Side-chain chemistry of a minibinder against a rosid S-protein homolog

The target, an S-protein homolog from rosids, poses a mixed chemical problem. The strands and loops of its binding site place aromatic rings among lysines and a glutamate, so a partner must cover nonpolar surface while accommodating charges of both signs.

Target sequence: MAPALILAFALPTLISAEHLFPEFIKWHVYIVNGLSNSQSMFTHCKSKENDMGIHNIPSGSNITWSFRTDFAHSTLFWCYVRKEDHSASASFEAFWYYQPLFDKCNWKNCIWVAKDDGIYLKDLSQGLDVLSYSWYSGM

Starting minibinder, 69 residues: QLSLNDPEARRLRILARAQMTEAEWQAQDEILASDPSGREAARTVFRVRLDDGSEVDLPVSQIFGVPPD

A model of the two together, with the target as the first chain:
Amino acid sequence: MAPALILAFALPTLISAEHLFPEFIKWHVYIVNGLSNSQSMFTHCKSKENDMGIHNIPSGSNITWSFRTDFAHSTLFWCYVRKEDHSASASFEAFWYYQPLFDKCNWKNCIWVAKDDGIYLKDLSQGLDVLSYSWYSGM
Amino acid sequence: QLSLNDPEARRLRILARAQMTEAEWQAQDEILASDPSGREAARTVFRVRLDDGSEVDLPVSQIFGVPPD
């Protein structure tokens, strides 16, 4: 009777335990231009400590950087992107302390893909792309 | 002020940044760059339209997740 209940409660704990140390991971973030019509994408990503610089990412290309998170769980990267034709822009977060994000990044590679209809995160654990942020068509 | 990793705090700052024009984004970015302590960003607000149609003023420090000091 009791062994089955003990096993059921232990499973979530084991999964959580192996994910206690995001600080020991060398994380990589990729911003990928998946826009159609061969257009470039203006991109500026930053954290409190690091400015990754302004880039115009060619179609089908990307920018990437690596970092280690801090023990205070305060690492945050935010990005502004804009389609070359100025038809839309988006402001999104490319990394923050959030277990579901870590899992989709497979605890190493957070891959954000700008597509015509939105900003997607690659879910590496499931092999699919998840629409995460919408484009805004101007003010 | 909610902590950086609180889901509601994250939702609010994403909502706020989505309402910024490129010029507003660059102006707020410059405030952050010019004062690393975050105190100027804590005193500067951006008006955000919430889901229910009401409006609130949120500090730039909260919007960009850069607490002062």

All structures and binding effects described here are inferred by computation rather than observed. Each candidate introduces swaps into the incumbent, the best design so far. Residues belong to the binder unless identified as the target's.

1. Variant V45F/F64T shows a predicted gain in affinity. Threonine in helix 4 rests against target W78, as the phenylalanine did, while position 45 makes no lasting contact in either form. The pose shifts: R13 reaches target L76 and the G65 backbone hydrogen-bonds to target K48, whereas E22 and W25 stop packing against target Y80 and E22 loses its salt bridge to target R82. The smaller side chain may permit this reseating, although neither swap is tested alone. Both enter the incumbent.

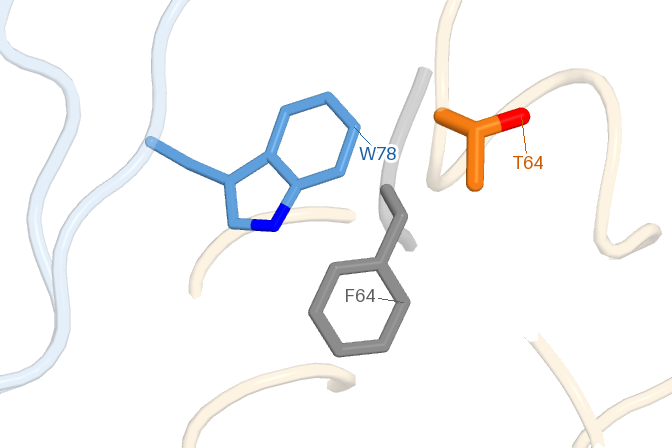
F64T beside target W78, with the old side chain gray, the new one orange and the target blue. Here and below, any dashes link polar atoms that lie close in one sampled model; some don't hold up in repeat predictions, and the text doesn't count them.

2. One would expect R13I/D29Q to bind far more weakly than the incumbent. R13 in helix 1 had touched target L76 and paired with target E93, while D29 in helix 2 had paired with target K46. The variant has no reliable pose, plausibly because neutral side chains cannot replace these salt bridges.

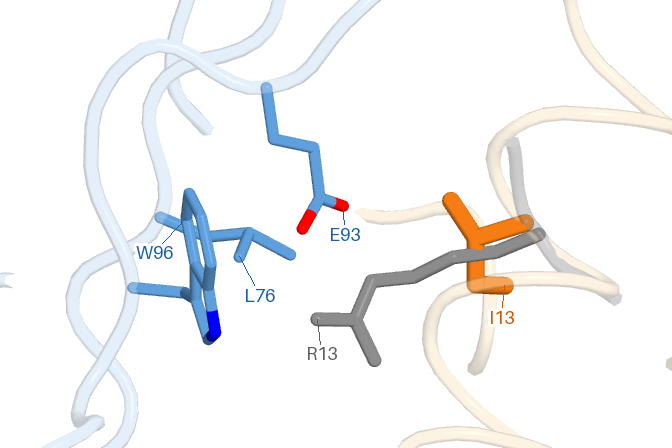
R13I overlaid on the incumbent's pose, with target L76, E93 and W96.

3. Should Q28W/T64Q be adopted, the target is predicted to be held more weakly. Q28 only grazed target W78, and tryptophan finds no stable contact there. Q64 keeps the packing against target W78 and adds a hydrogen bond to it, but R13 loses target L76 and G65 its bond to target K48. The new bond apparently fails to repay these losses.

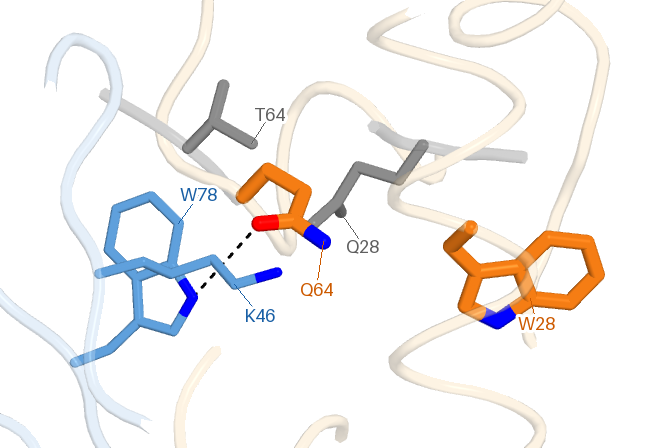
T64Q and Q28W with target K46 and W78.

4. Relative to the incumbent, R17F/A18E is expected to bind much worse. R17 in helix 1 had lain against target W78 and formed a salt bridge with target E93, and A18 had brushed target S91. No dependable pose emerges. Phenylalanine removes a positive charge and glutamate adds a negative one, either of which could be unfavorable near target E93.

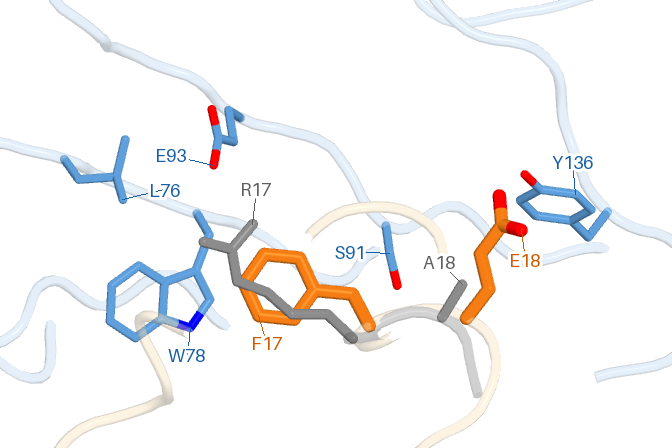
R17F and A18E overlaid on the incumbent's pose, with target W78, S91 and E93.

5. Computed for A27R/D69Q: tighter binding to the target. Neither position 27 in helix 2 nor the terminal residue 69 touches the target consistently, before or after, so the contacts do not explain the gain. Both swaps are carried forward.

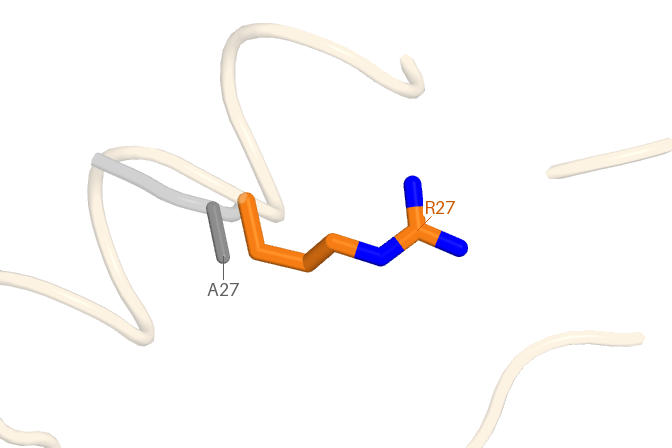
A27R, with no target residue near enough to draw.

6. N5D/P67D makes the design a poorer predicted binder than the incumbent. Both positions lie in loops. N5 had hydrogen-bonded to the backbone of target H73 and leaned on target Y97, whereas aspartate, which lacks the amide's hydrogen-bond donor, merely skims that tyrosine. D67 gives up proline's contact with target K48, and the G65 bond to that lysine also disappears. Either swap could be responsible.

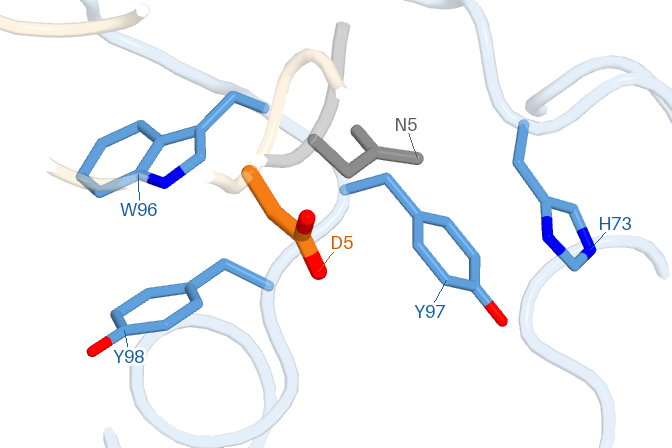
N5D with target H73, W96, Y97 and Y98.

7. Variant R10K/R17K shows a large predicted loss in affinity. Both helix 1 arginines had paired with target E93, and R10 had also packed against target W96 and hydrogen-bonded to target Y133. Lysine preserves the charge, yet no trustworthy pose results. This suggests that at least one position needs arginine's flat guanidinium group, which can lie against rings while donating hydrogen bonds.

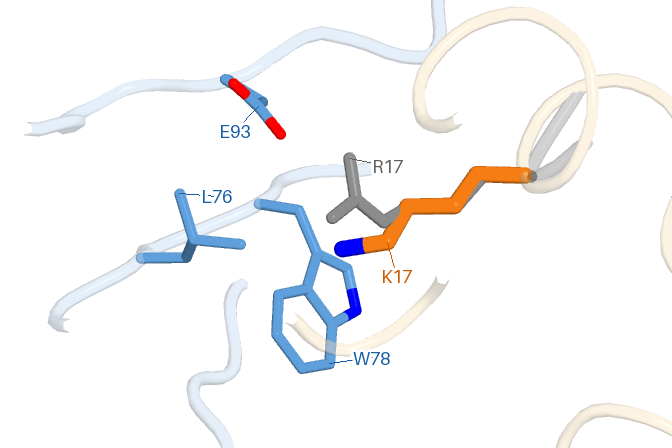
R17K overlaid on the incumbent's pose, with target L76, W78 and E93.

8. One would expect I14Y/G65H to bind far more weakly than the incumbent. I14 in helix 1 had rested on target E93, and the loop backbone at G65 had hydrogen-bonded to target K48 and S74. The variant cannot be placed with confidence. Tyrosine may crowd the interface, or histidine may disfavor a backbone shape open to glycine.

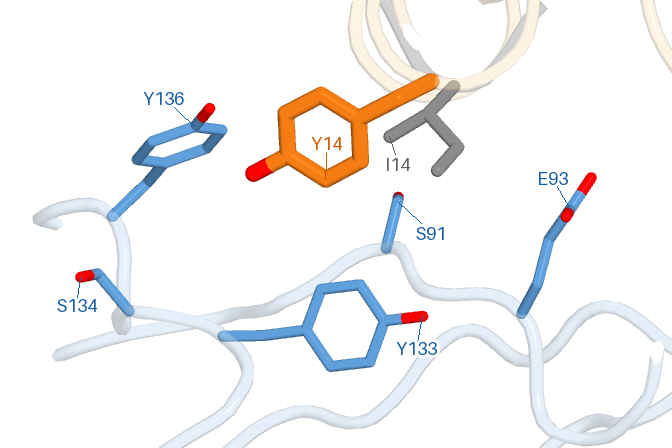
I14Y overlaid on the incumbent's pose, with target S91, E93, Y133 and Y136.

9. With R17F/V66L, the modelled hold on the target is much weaker. Phenylalanine cannot reproduce the salt bridge from R17 to target E93, and leucine enlarges a loop residue that had sat against target K48. The pose is uncertain. The recurrence of R17F casts suspicion on it without clearing V66L.

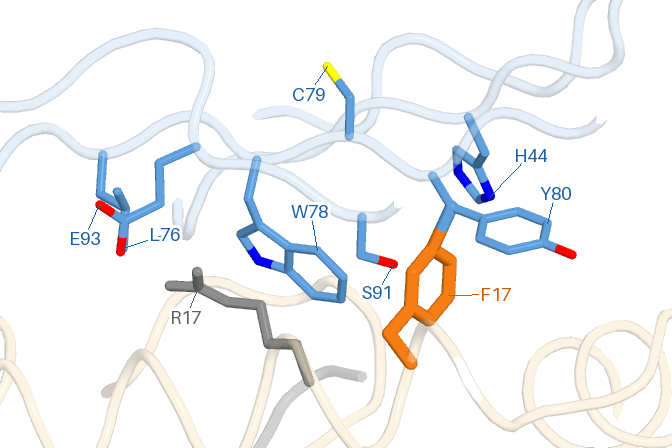
R17F among target L76, W78, Y80, S91 and E93.

10. Relative to the incumbent, L4Y/N5H is predicted to bind far worse. In the N-terminal loop, L4 had touched target S74, while N5 had engaged target Y97 and the backbone of target H73. No convincing arrangement is found, perhaps because the bulkier rings fit poorly against these target loops.

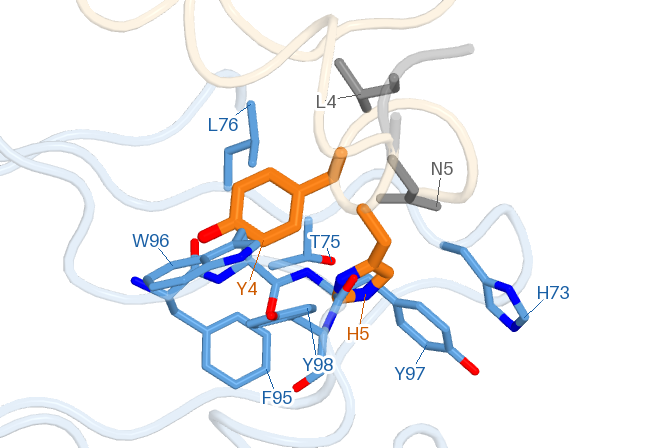
L4Y and N5H overlaid on the incumbent's pose, with target H73, L76, W96 and Y97.

11. Computed for R13W/R17F: much weaker binding. The arginines had covered target L76 and W78, respectively, while pairing with target E93. Aromatic rings might cover nonpolar surface too, but would leave that carboxylate less well compensated, which may be why no reliable pose appears.

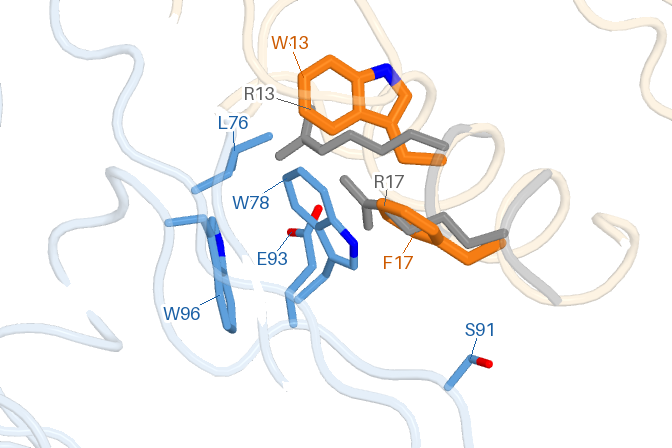
R13W and R17F overlaid on the incumbent's pose, with target L76, W78, E93 and W96.

12. E24D/P36E makes the design a better predicted binder than the incumbent. Position 24 in helix 2 and position 36 in a loop have no persistent target contact with either old or new side chains, leaving the improvement unexplained. Both swaps are retained.

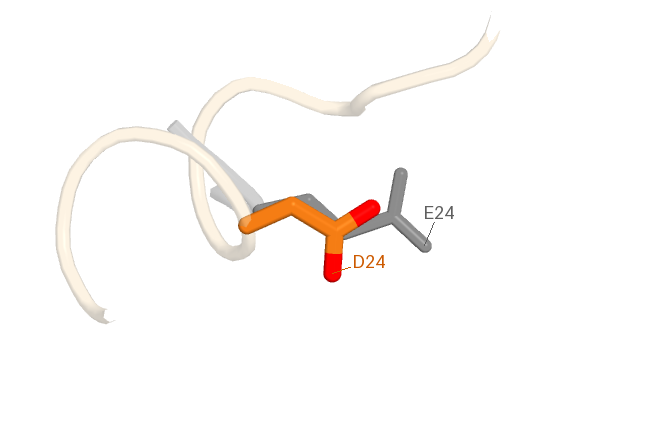
E24D, with no target residue within drawing distance.

13. Variant R17Y/T64I shows a large computed loss in affinity. R17 and T64 had both lain against target W78, and the variant has no well-defined pose. Tyrosine, like phenylalanine, cannot form the salt bridge to target E93, although the larger, nonpolar isoleucine may also contribute.

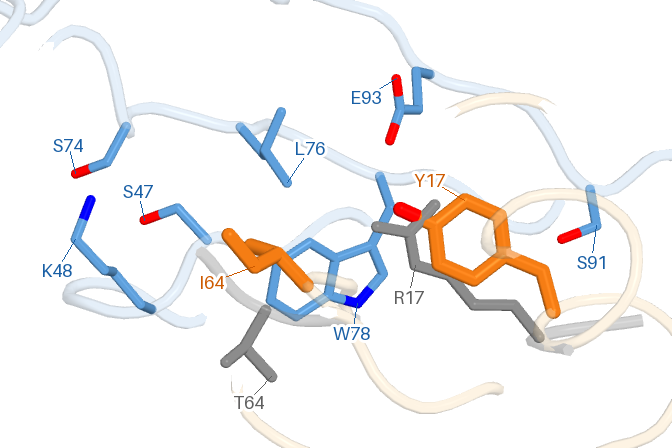
R17Y and T64I overlaid on the incumbent's pose, with target K48, L76, W78 and E93.

14. One would expect R10Y/V66Y to bind much more weakly than the incumbent. R10 had engaged target E93, W96 and Y133, and V66 had met target K48. With no credible pose to inspect, lost charge at position 10 and added bulk at position 66 both remain possible causes.

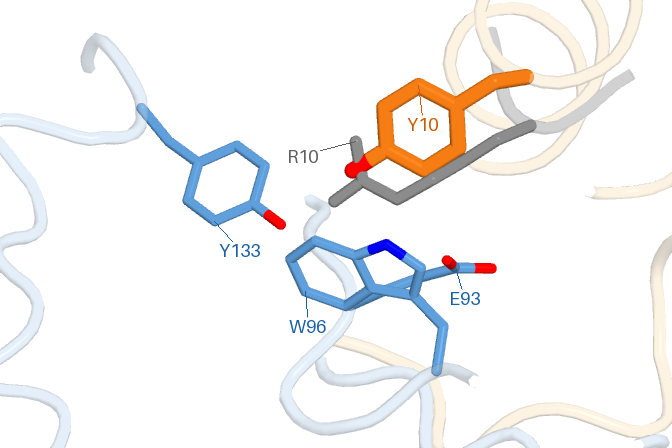
R10Y overlaid on the incumbent's pose, with target E93, W96 and Y133.

15. Should D29E/I63Y be adopted, the target is predicted to be held far more weakly. D29 had paired with target K46, while I63 in helix 4 had only grazed target L76 and W78. The variant's placement is unresolved. The longer acid may misalign the salt bridge, or the tyrosine may lack room.

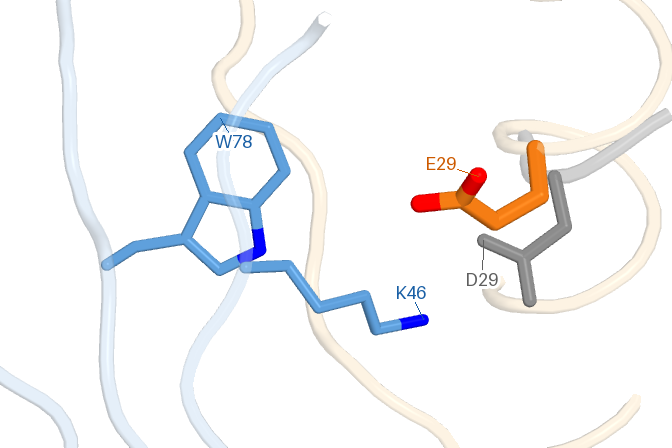
D29E overlaid on the incumbent's pose, with target K46 and W78.

16. Relative to the incumbent, W25F/T64F is expected to bind much worse. W25 in helix 2 had packed against target W78, a contact the smaller ring does not sustain. F64 still meets that tryptophan, but the pose shifts, and L32 and V66 part from target K48. Either swap might unseat the binder.

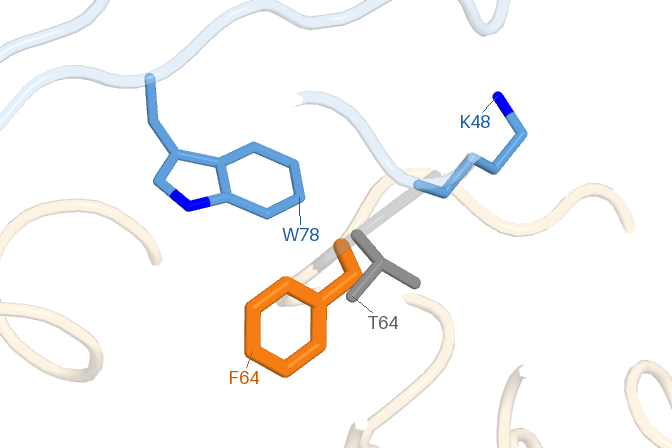
T64F with target K48 and W78.

17. Computed for T64F/V66L: far weaker binding. F64 and L66 keep their predecessors' contacts with target W78 and K48. Elsewhere, R13 stops packing against target E93, L32 leaves target K48, and G65 loses its backbone bond to target S74. Together with candidates 1, 3, 13 and 16, this suggests that bulk at position 64 disturbs the wider interface, though no candidate isolates that effect.

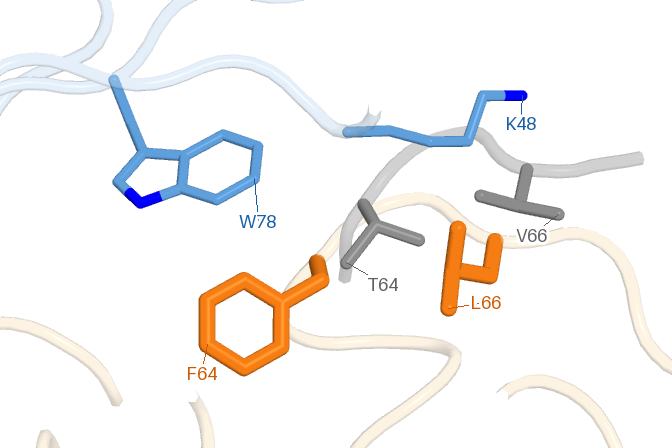
T64F and V66L with target K48 and W78.

18. R17F/E30A makes the design a much poorer predicted binder than the incumbent. No secure pose is obtained. Because E30 in helix 2 had no regular target contact, the likelier cause is removal of R17 from its place against target W78 and E93.

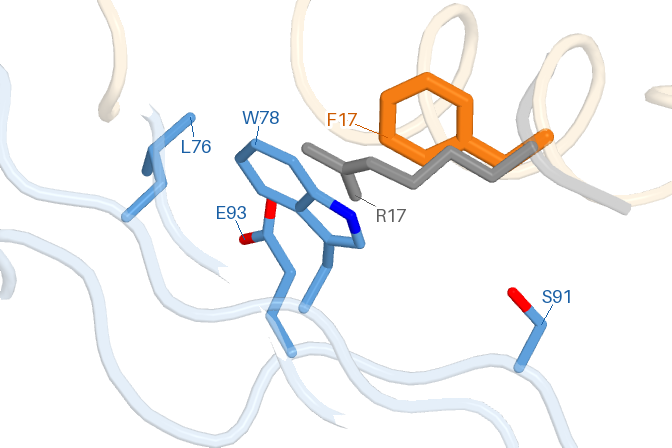
R17F overlaid on the incumbent's pose, with target L76, W78, S91 and E93.

The best design overall is candidate 12, which carries E24D, A27R, P36E, V45F, F64T and D69Q. It is predicted to bind far better than the starting design, and its interface is modelled with confidence.

Final sequence: QLSLNDPEARRLRILARAQMTEADWQRQDEILASDESGREAARTFFRVRLDDGSEVDLPVSQITGVPPQ

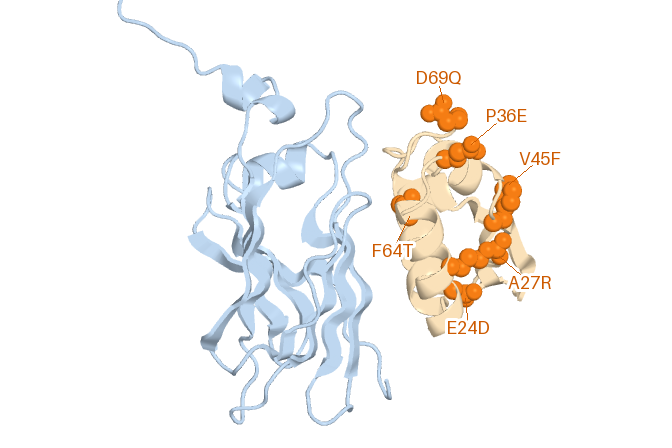
The final complex, with the target pale blue, the binder pale orange and side chains that differ from the start as orange spheres.

The predictions favor arginines at binder positions 10, 13 and 17, converging on target E93 while lying against target W96, L76 and W78, respectively, with isoleucine at 14 alongside. Around target W78 they favor tryptophan at 25 and a small residue such as threonine at 64, with aspartate at 29 facing target K46. Along the target's loops, the preferred design sets aliphatic L32 and V66 against target K48, L4 and the G65 backbone against target S74, and the N5 amide against the backbone of target H73.

Since swaps come in pairs, these individual preferences are inferences. The predictions argue against replacing the arginines, even with lysine, against enlarging positions 64 to 66, and against introducing aromatic rings at the interface simply because the target is aromatic. Positions without steady target contact appear to offer the most room for change.